# A nanobody on the helical face of a thioredoxin family protein

Our target was a thioredoxin family protein from Clostridia, possibly a single domain of it, and our binder was a nanobody. Nothing here was made or tested in a lab, so the structures and the effects on binding are all predictions.

The target sequence: MKGENEKLNLEETMKVKVTIVTLKEPCSACLILNNLVKEIMAKLQNEFNNLDIQYLELSSLAKVHEIEGLEVEKFPAIIVNDEQVTAGELPDINYLISAIEWGSERHE

The starting nanobody: EVKLVESGGGLVQPGGSLRLSCAASGSTFFITRMGWYRQTPGKQRDLVADIYSIGKAKYGDSVKGRFTISRDNTKNTVYLQMNSLKPEDTAVYYCYGRPHQREAYWGQGTQVTVSS

Numbering runs sequentially along each chain and follows no antibody scheme. The nanobody began with its three binding loops around a helix near the target's C-terminus. From CDR1, F30 touched target N94, T32 lay against target S98 and E101, and R33 formed a salt bridge with target E105. From CDR2, Y52, S53 and I54 sat along the helix, while K56 and K58 flanked target W102 and paired with target E83 and E105, respectively. From CDR3, H100 reached target E47, F48, I97 and E101.

A script chose the mutations, all in the nanobody, and each round was built on the current lead and compared with it.

## CDR2 and its neighbors along the helix

Round 1 was I54→Y, and predicted affinity was lower. The isoleucine had nestled among target Y95, S98, A99 and W102, whereas the tyrosine variant could not be placed reliably. A large, rigid ring may be too much for that hollow.

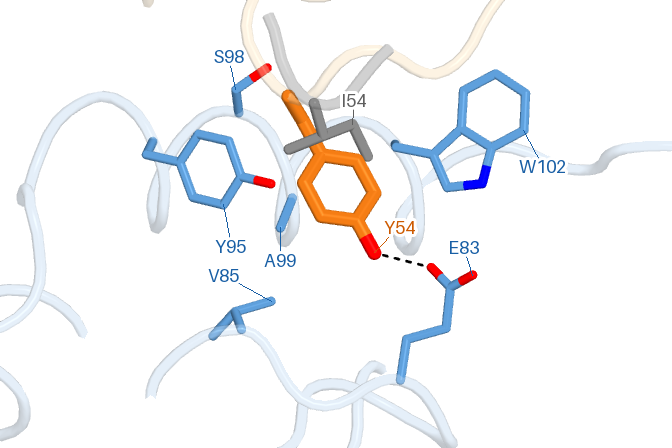
I54→Y near target Y95, S98, A99 and W102, with the old side chain in gray, the new one in orange and target residues in blue. Dashes in these pictures mark polar contacts in a single prediction; the discussion ignores those that don't recur across predictions.

With Y52→V in round 2, computed binding went down. The tyrosine had rested against target E101 and W102 and hydrogen-bonded to target E105. The variant's position was uncertain, but valine is short and has no hydroxyl, so it probably could not do both jobs.

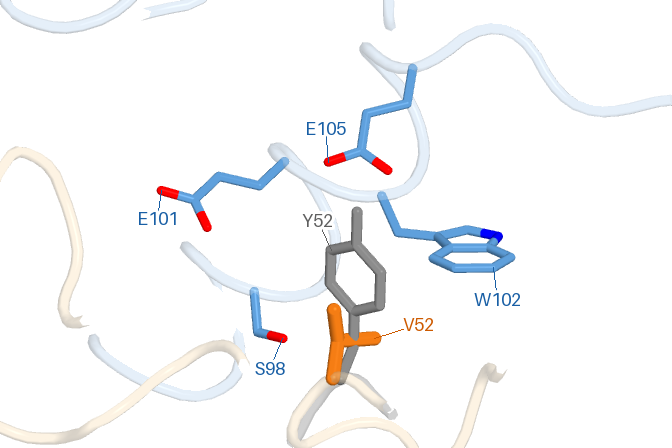
Y52→V beside target E101, W102 and E105.

Round 3, I54→G, lowered predicted affinity. Glycine removed the side chain that had lain between target Y95 and W102, and no dependable binding mode emerged. Taken with the tyrosine result, this suggested a hollow that needs filling, but only with a side chain of moderate size.

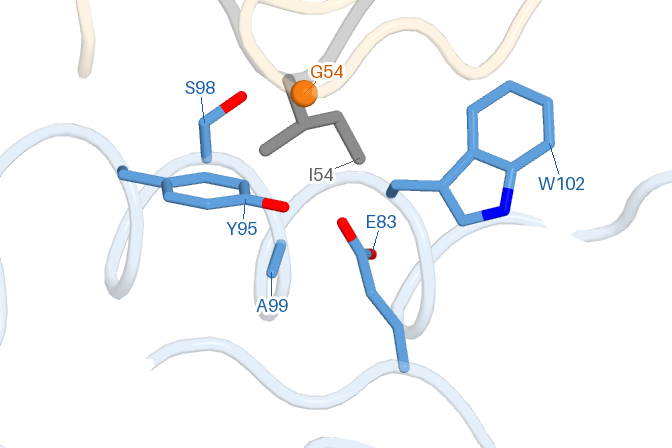
I54→G near target Y95, S98, A99 and W102.

Round 4 combined F30→T, T32→W and H100→R, and computed binding fell sharply. The original residues had covered target N94, S98 and E101 and the patch around target F48. With three changes and no trustworthy structure, we could not assign the loss to any one of them.

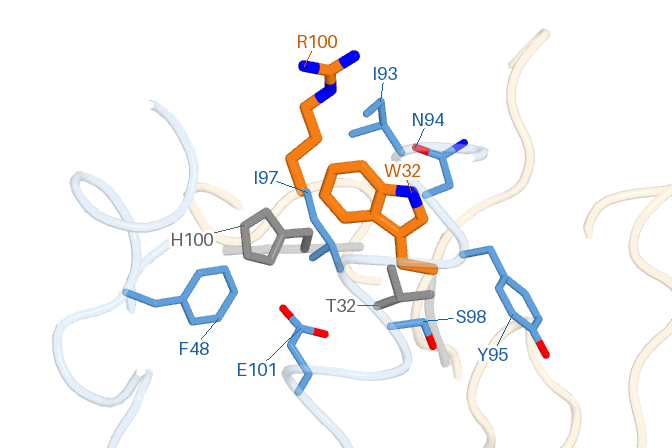
T32→W and H100→R around target F48, N94, I97, S98 and E101.

In round 5, Y52→K left predicted affinity much lower. Lysine might seem a natural partner for target E101 and E105, yet the variant found no convincing placement. A flexible charged chain was apparently a poor substitute for a ring against target W102.

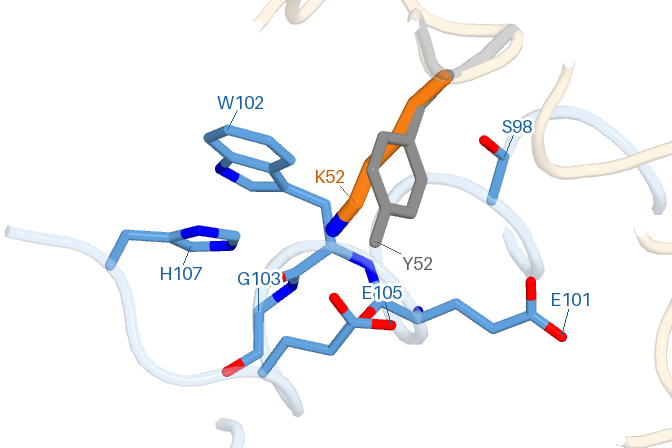
Y52→K near target E101, W102 and E105, with the variant laid onto the earlier design's pose.

## The edges of the site

R33→Y, in round 6, left computed binding about the same. The arginine's salt bridge to target E105 vanished, and the tyrosine made no lasting contact. However, binder R98 took up a salt bridge with that same glutamate, which may have compensated. The starting design remained the lead.

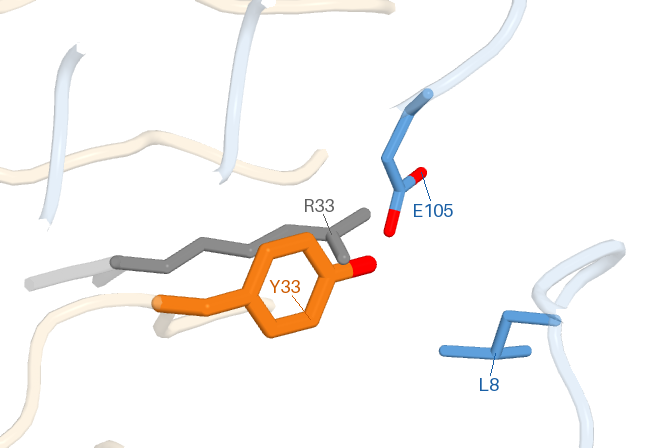
R33→Y with target L8 and E105.

Round 7 brought S53→Y, and predicted affinity was much higher. The serine had only hydrogen-bonded with target S98. The tyrosine kept the backbone bond and also lay against target N94, Y95 and S98, while binder I54 gained a backbone bond to that serine. The ring probably covered surface that the small side chain had left open. This became the current lead.

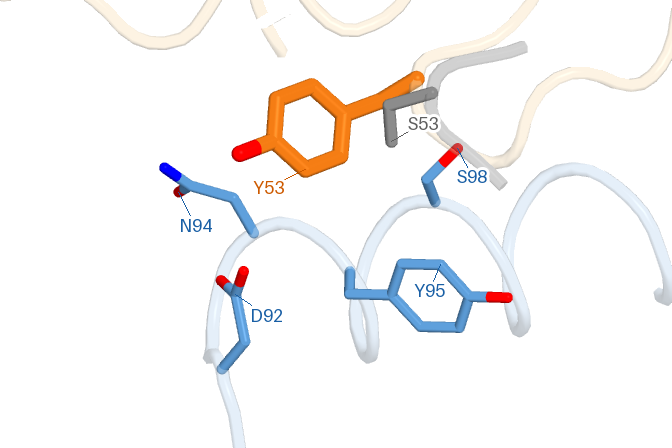
S53→Y beside target D92, N94, Y95 and S98.

When round 8 introduced H100→R alone, computed binding went down. The histidine had hydrogen-bonded to target E47 and E101 and touched target F48 and I97. Arginine formed a salt bridge with E47 and stayed against I97, but lost F48 and E101, and the nanobody shifted. The charge pair apparently did not make up for the ring's fit.

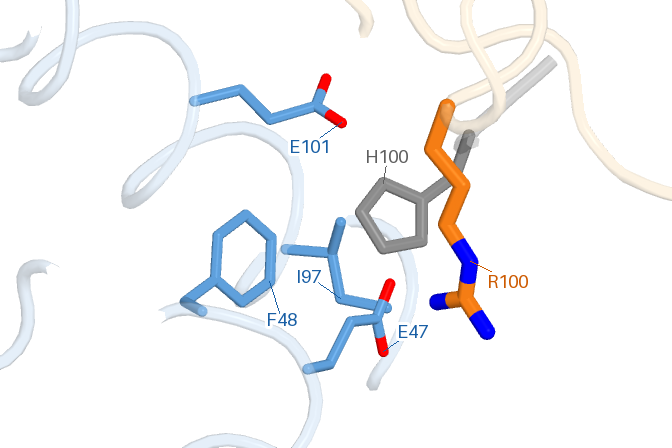
H100→R among target E47, F48, I97 and E101.

Predicted affinity was higher after F30→H in round 9. The phenylalanine had leaned against target N94 and I97, and the histidine hydrogen-bonded to N94 instead. A polar ring may suit this amide neighbor better, even though binder T32 and Y53 lost a little packing. The mutation was carried forward.

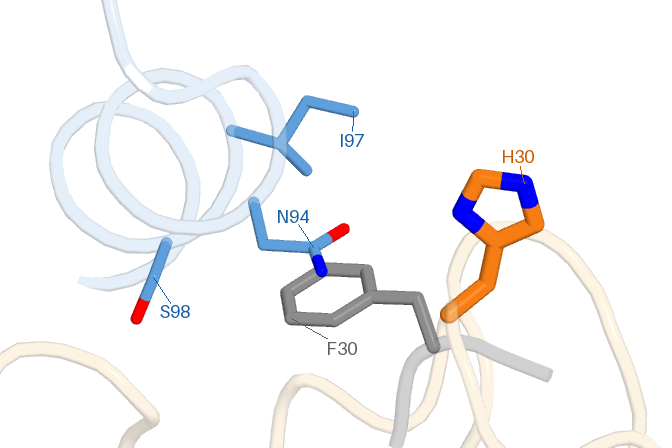
F30→H near target N94, I97 and S98.

## Along the helix, from end to end

Round 10 tried Y53→Q, and computed binding went down. Glutamine still touched target N94 and Y95 and kept the backbone bond to target S98, so the contacts alone did not explain the drop. A broad, rigid ring may simply cover that surface better than a flexible chain.

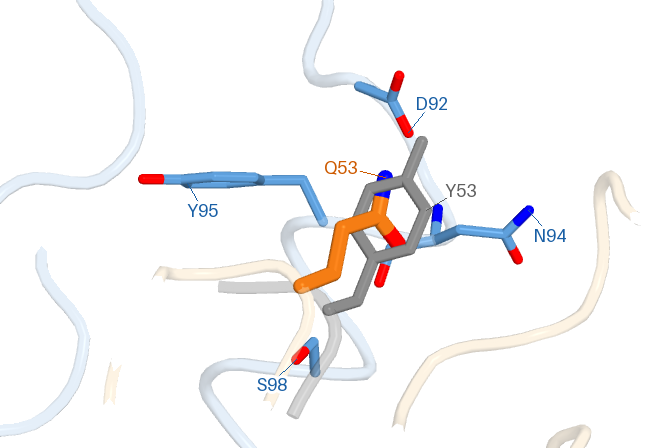
Y53→Q beside target D92, N94, Y95 and S98.

In round 11, T32→I made little difference to predicted affinity. The threonine's hydrogen bond to target E101 gave way to packing against target N94, I97, S98 and E101. That looked like an even trade of polar for nonpolar contact, and the current lead kept its threonine.

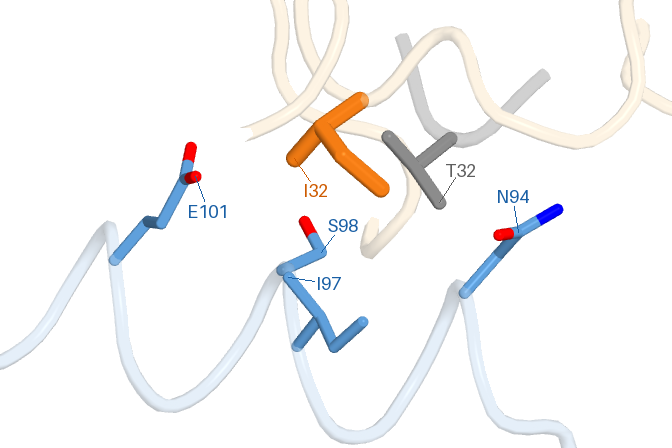
T32→I among target N94, I97, S98 and E101.

Y52→K came up again in round 12, now on the current lead, and computed binding dropped steeply. The tyrosine's contacts with target E101, W102 and E105 were gone. The nanobody sat in a different pose, with the lysine paired to target E71, which supported the idea that the ring helps hold the original arrangement.

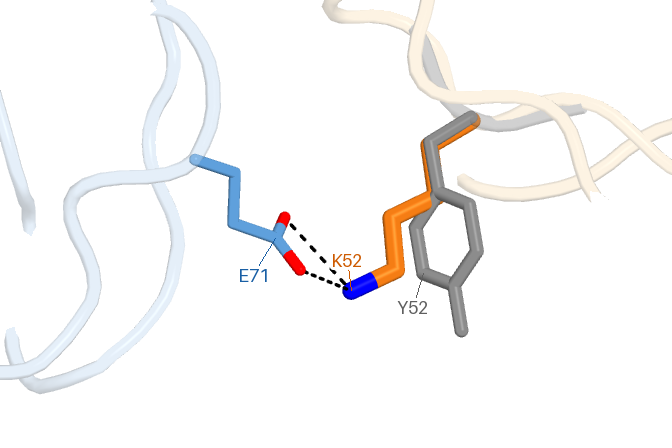
Y52→K with target E71, the old binder laid onto the new pose.

## CDR3 and the surrounding loops

Round 13 joined F29→A, A57→I and H100→F, and predicted affinity was higher. Position 29 lost a backbone hydrogen bond to target N94, and position 57 lost a faint touch on target W102. At position 100, phenylalanine gave up the histidine's hydrogen bonds and lay against target F48, I97 and E101. That ring was a plausible contributor, but no mutation was isolated. All three entered the current lead.

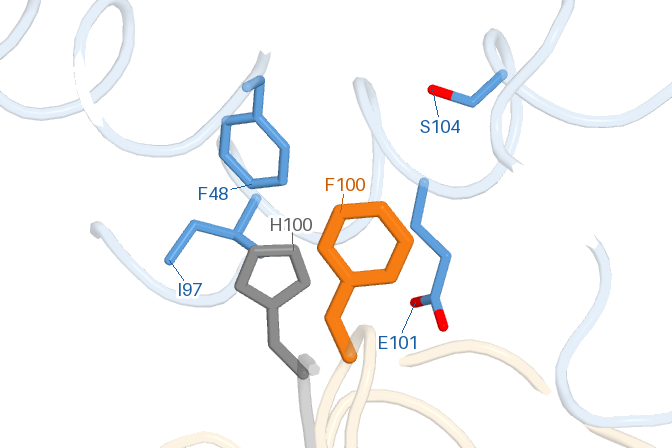
H100→F near target F48, I97, E101 and S104, with the old binder laid onto the new pose.

Computed binding hardly moved with R98→K in round 14. The binder's arginine had only grazed target E101, and lysine made no persistent contact. A swap that preserved charge at the fringe seemed to matter little, and it was not kept.

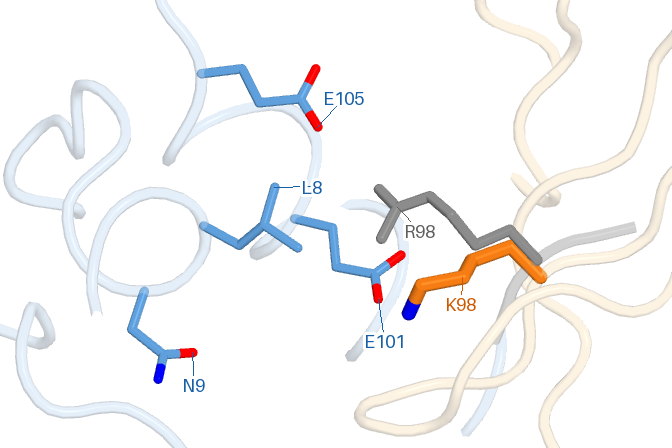
R98→K with target L8, N9, E101 and E105.

Round 15 made H30→Q, R33→Q and I54→Q together, and predicted affinity was far lower. Position 30 remained marginal, and position 33 lost its salt bridge to target E105. Binder Q54 added hydrogen bonds to target S98 but no longer reached target W102, which binder K58 also stopped touching. Loosening the hold on that tryptophan may have hurt, though the mutations could not be separated.

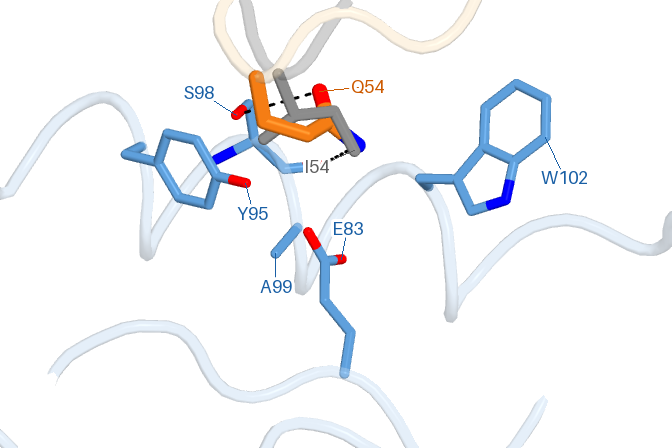
I54→Q near target Y95, S98, A99 and W102.

With A29→F, Y53→S and F100→H in round 16, computed binding went down a long way. These restored three starting residues, removing the tyrosine over target D92, N94 and Y95 and the phenylalanine beside target F48. The complex could not be modelled with confidence. The loss agreed with round 7, without showing how much each reversal cost.

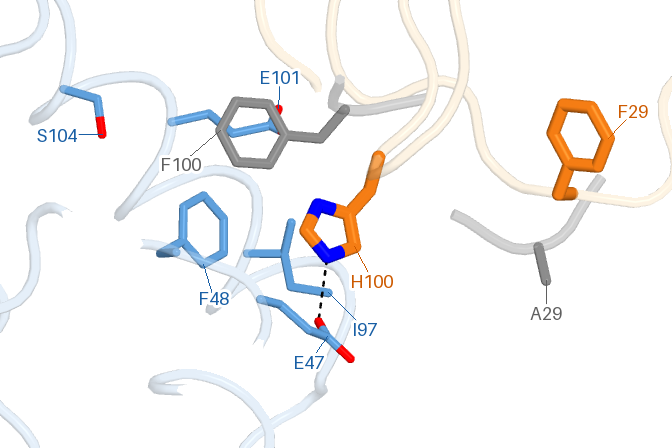
F100→H and A29→F, shown with target E47, F48, I97 and E101.

Round 17 combined Y52→A, Y53→L and R98→D, giving much lower predicted affinity and no reliable structure. Both CDR2 tyrosines left the helix, and an acid replaced an arginine near target E101. Lost ring contacts and charge repulsion were both reasonable suspects.

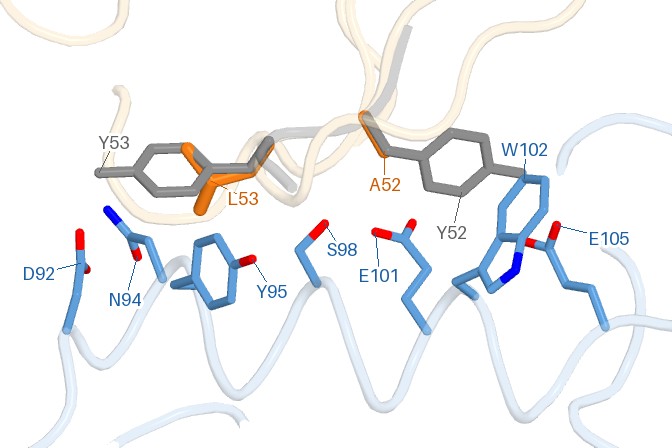
Y53→L and Y52→A near target N94, Y95, E101 and W102, with the variant laid onto the earlier design's pose.

## The patch around target F48

In round 18, F100→I lowered computed binding. Isoleucine still met target F48 and I97 but fell short of target E101. Being hydrophobic was apparently not enough here, and the ring's breadth seemed to count.

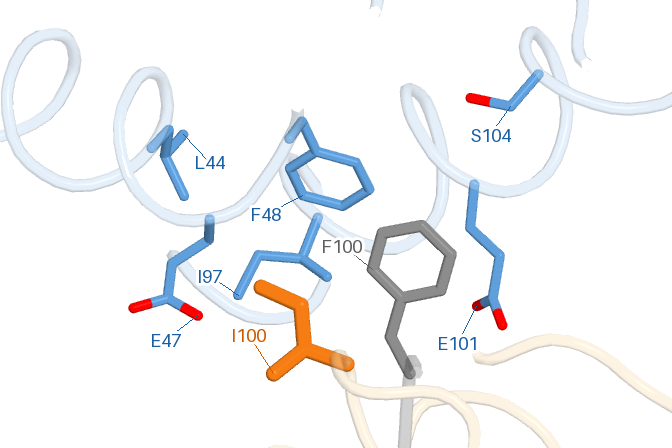
F100→I among target F48, I97 and E101.

F100→E, in round 19, made predicted affinity much lower. Glutamate also touched target F48 and I97 and lost target E101, but in addition it put a negative charge close to target E47. Repulsion probably compounded the loss of the ring.

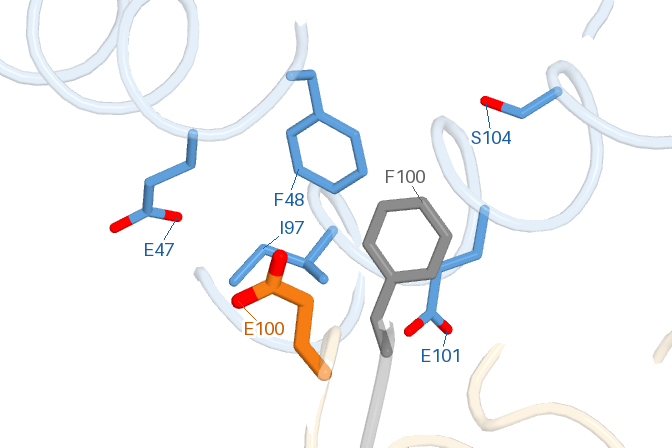
F100→E near target E47, F48, I97 and E101.

## What this surface asks of a binder

The best design was the lead from round 13, carrying F29→A, F30→H, S53→Y, A57→I and H100→F. Its predicted affinity was far higher than that of the starting design, and its interface was modelled with confidence.

The final nanobody: EVKLVESGGGLVQPGGSLRLSCAASGSTAHITRMGWYRQTPGKQRDLVADIYYIGKIKYGDSVKGRFTISRDNTKNTVYLQMNSLKPEDTAVYYCYGRPFQREAYWGQGTQVTVSS

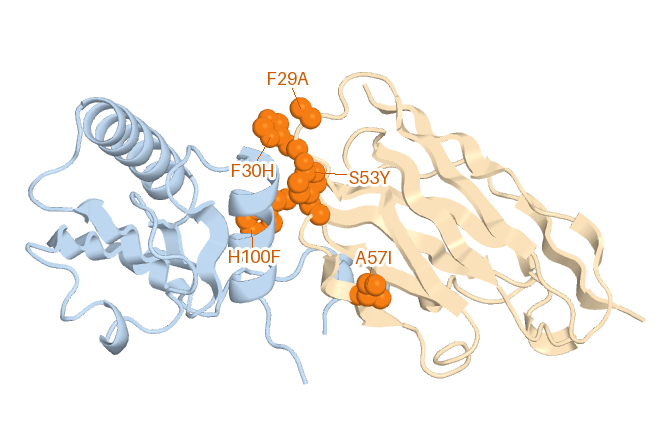
The final complex, with the target in pale blue, the binder in pale orange and side chains that differ from the start as orange spheres.

The predictions favored a binder with CDR2 at the heart of the interface. They favored tyrosine at position 52, against target W102 and bonded to target E105, and another at 53, covering target D92, N94 and Y95. At 54 they favored isoleucine, a medium-sized hydrophobic side chain between target Y95 and W102. In CDR3, they favored an uncharged aromatic ring at 100, spanning target F48, I97 and E101.

Around that core, binder R33, K56 and K58 met the acidic target residues E83 and E105, although the lysines were never varied. Positions 32, 33 and 98 each tolerated a substitution. Histidine was preferred to phenylalanine at 30, though it held no steady contact in the final model.

The predictions argued against shrinking or charging position 52, emptying or overfilling 54, and replacing the ring at 53 or 100, above all with an acid near target E47. On this acidic surface, even a new salt bridge did not make up for a well-seated ring in computed binding.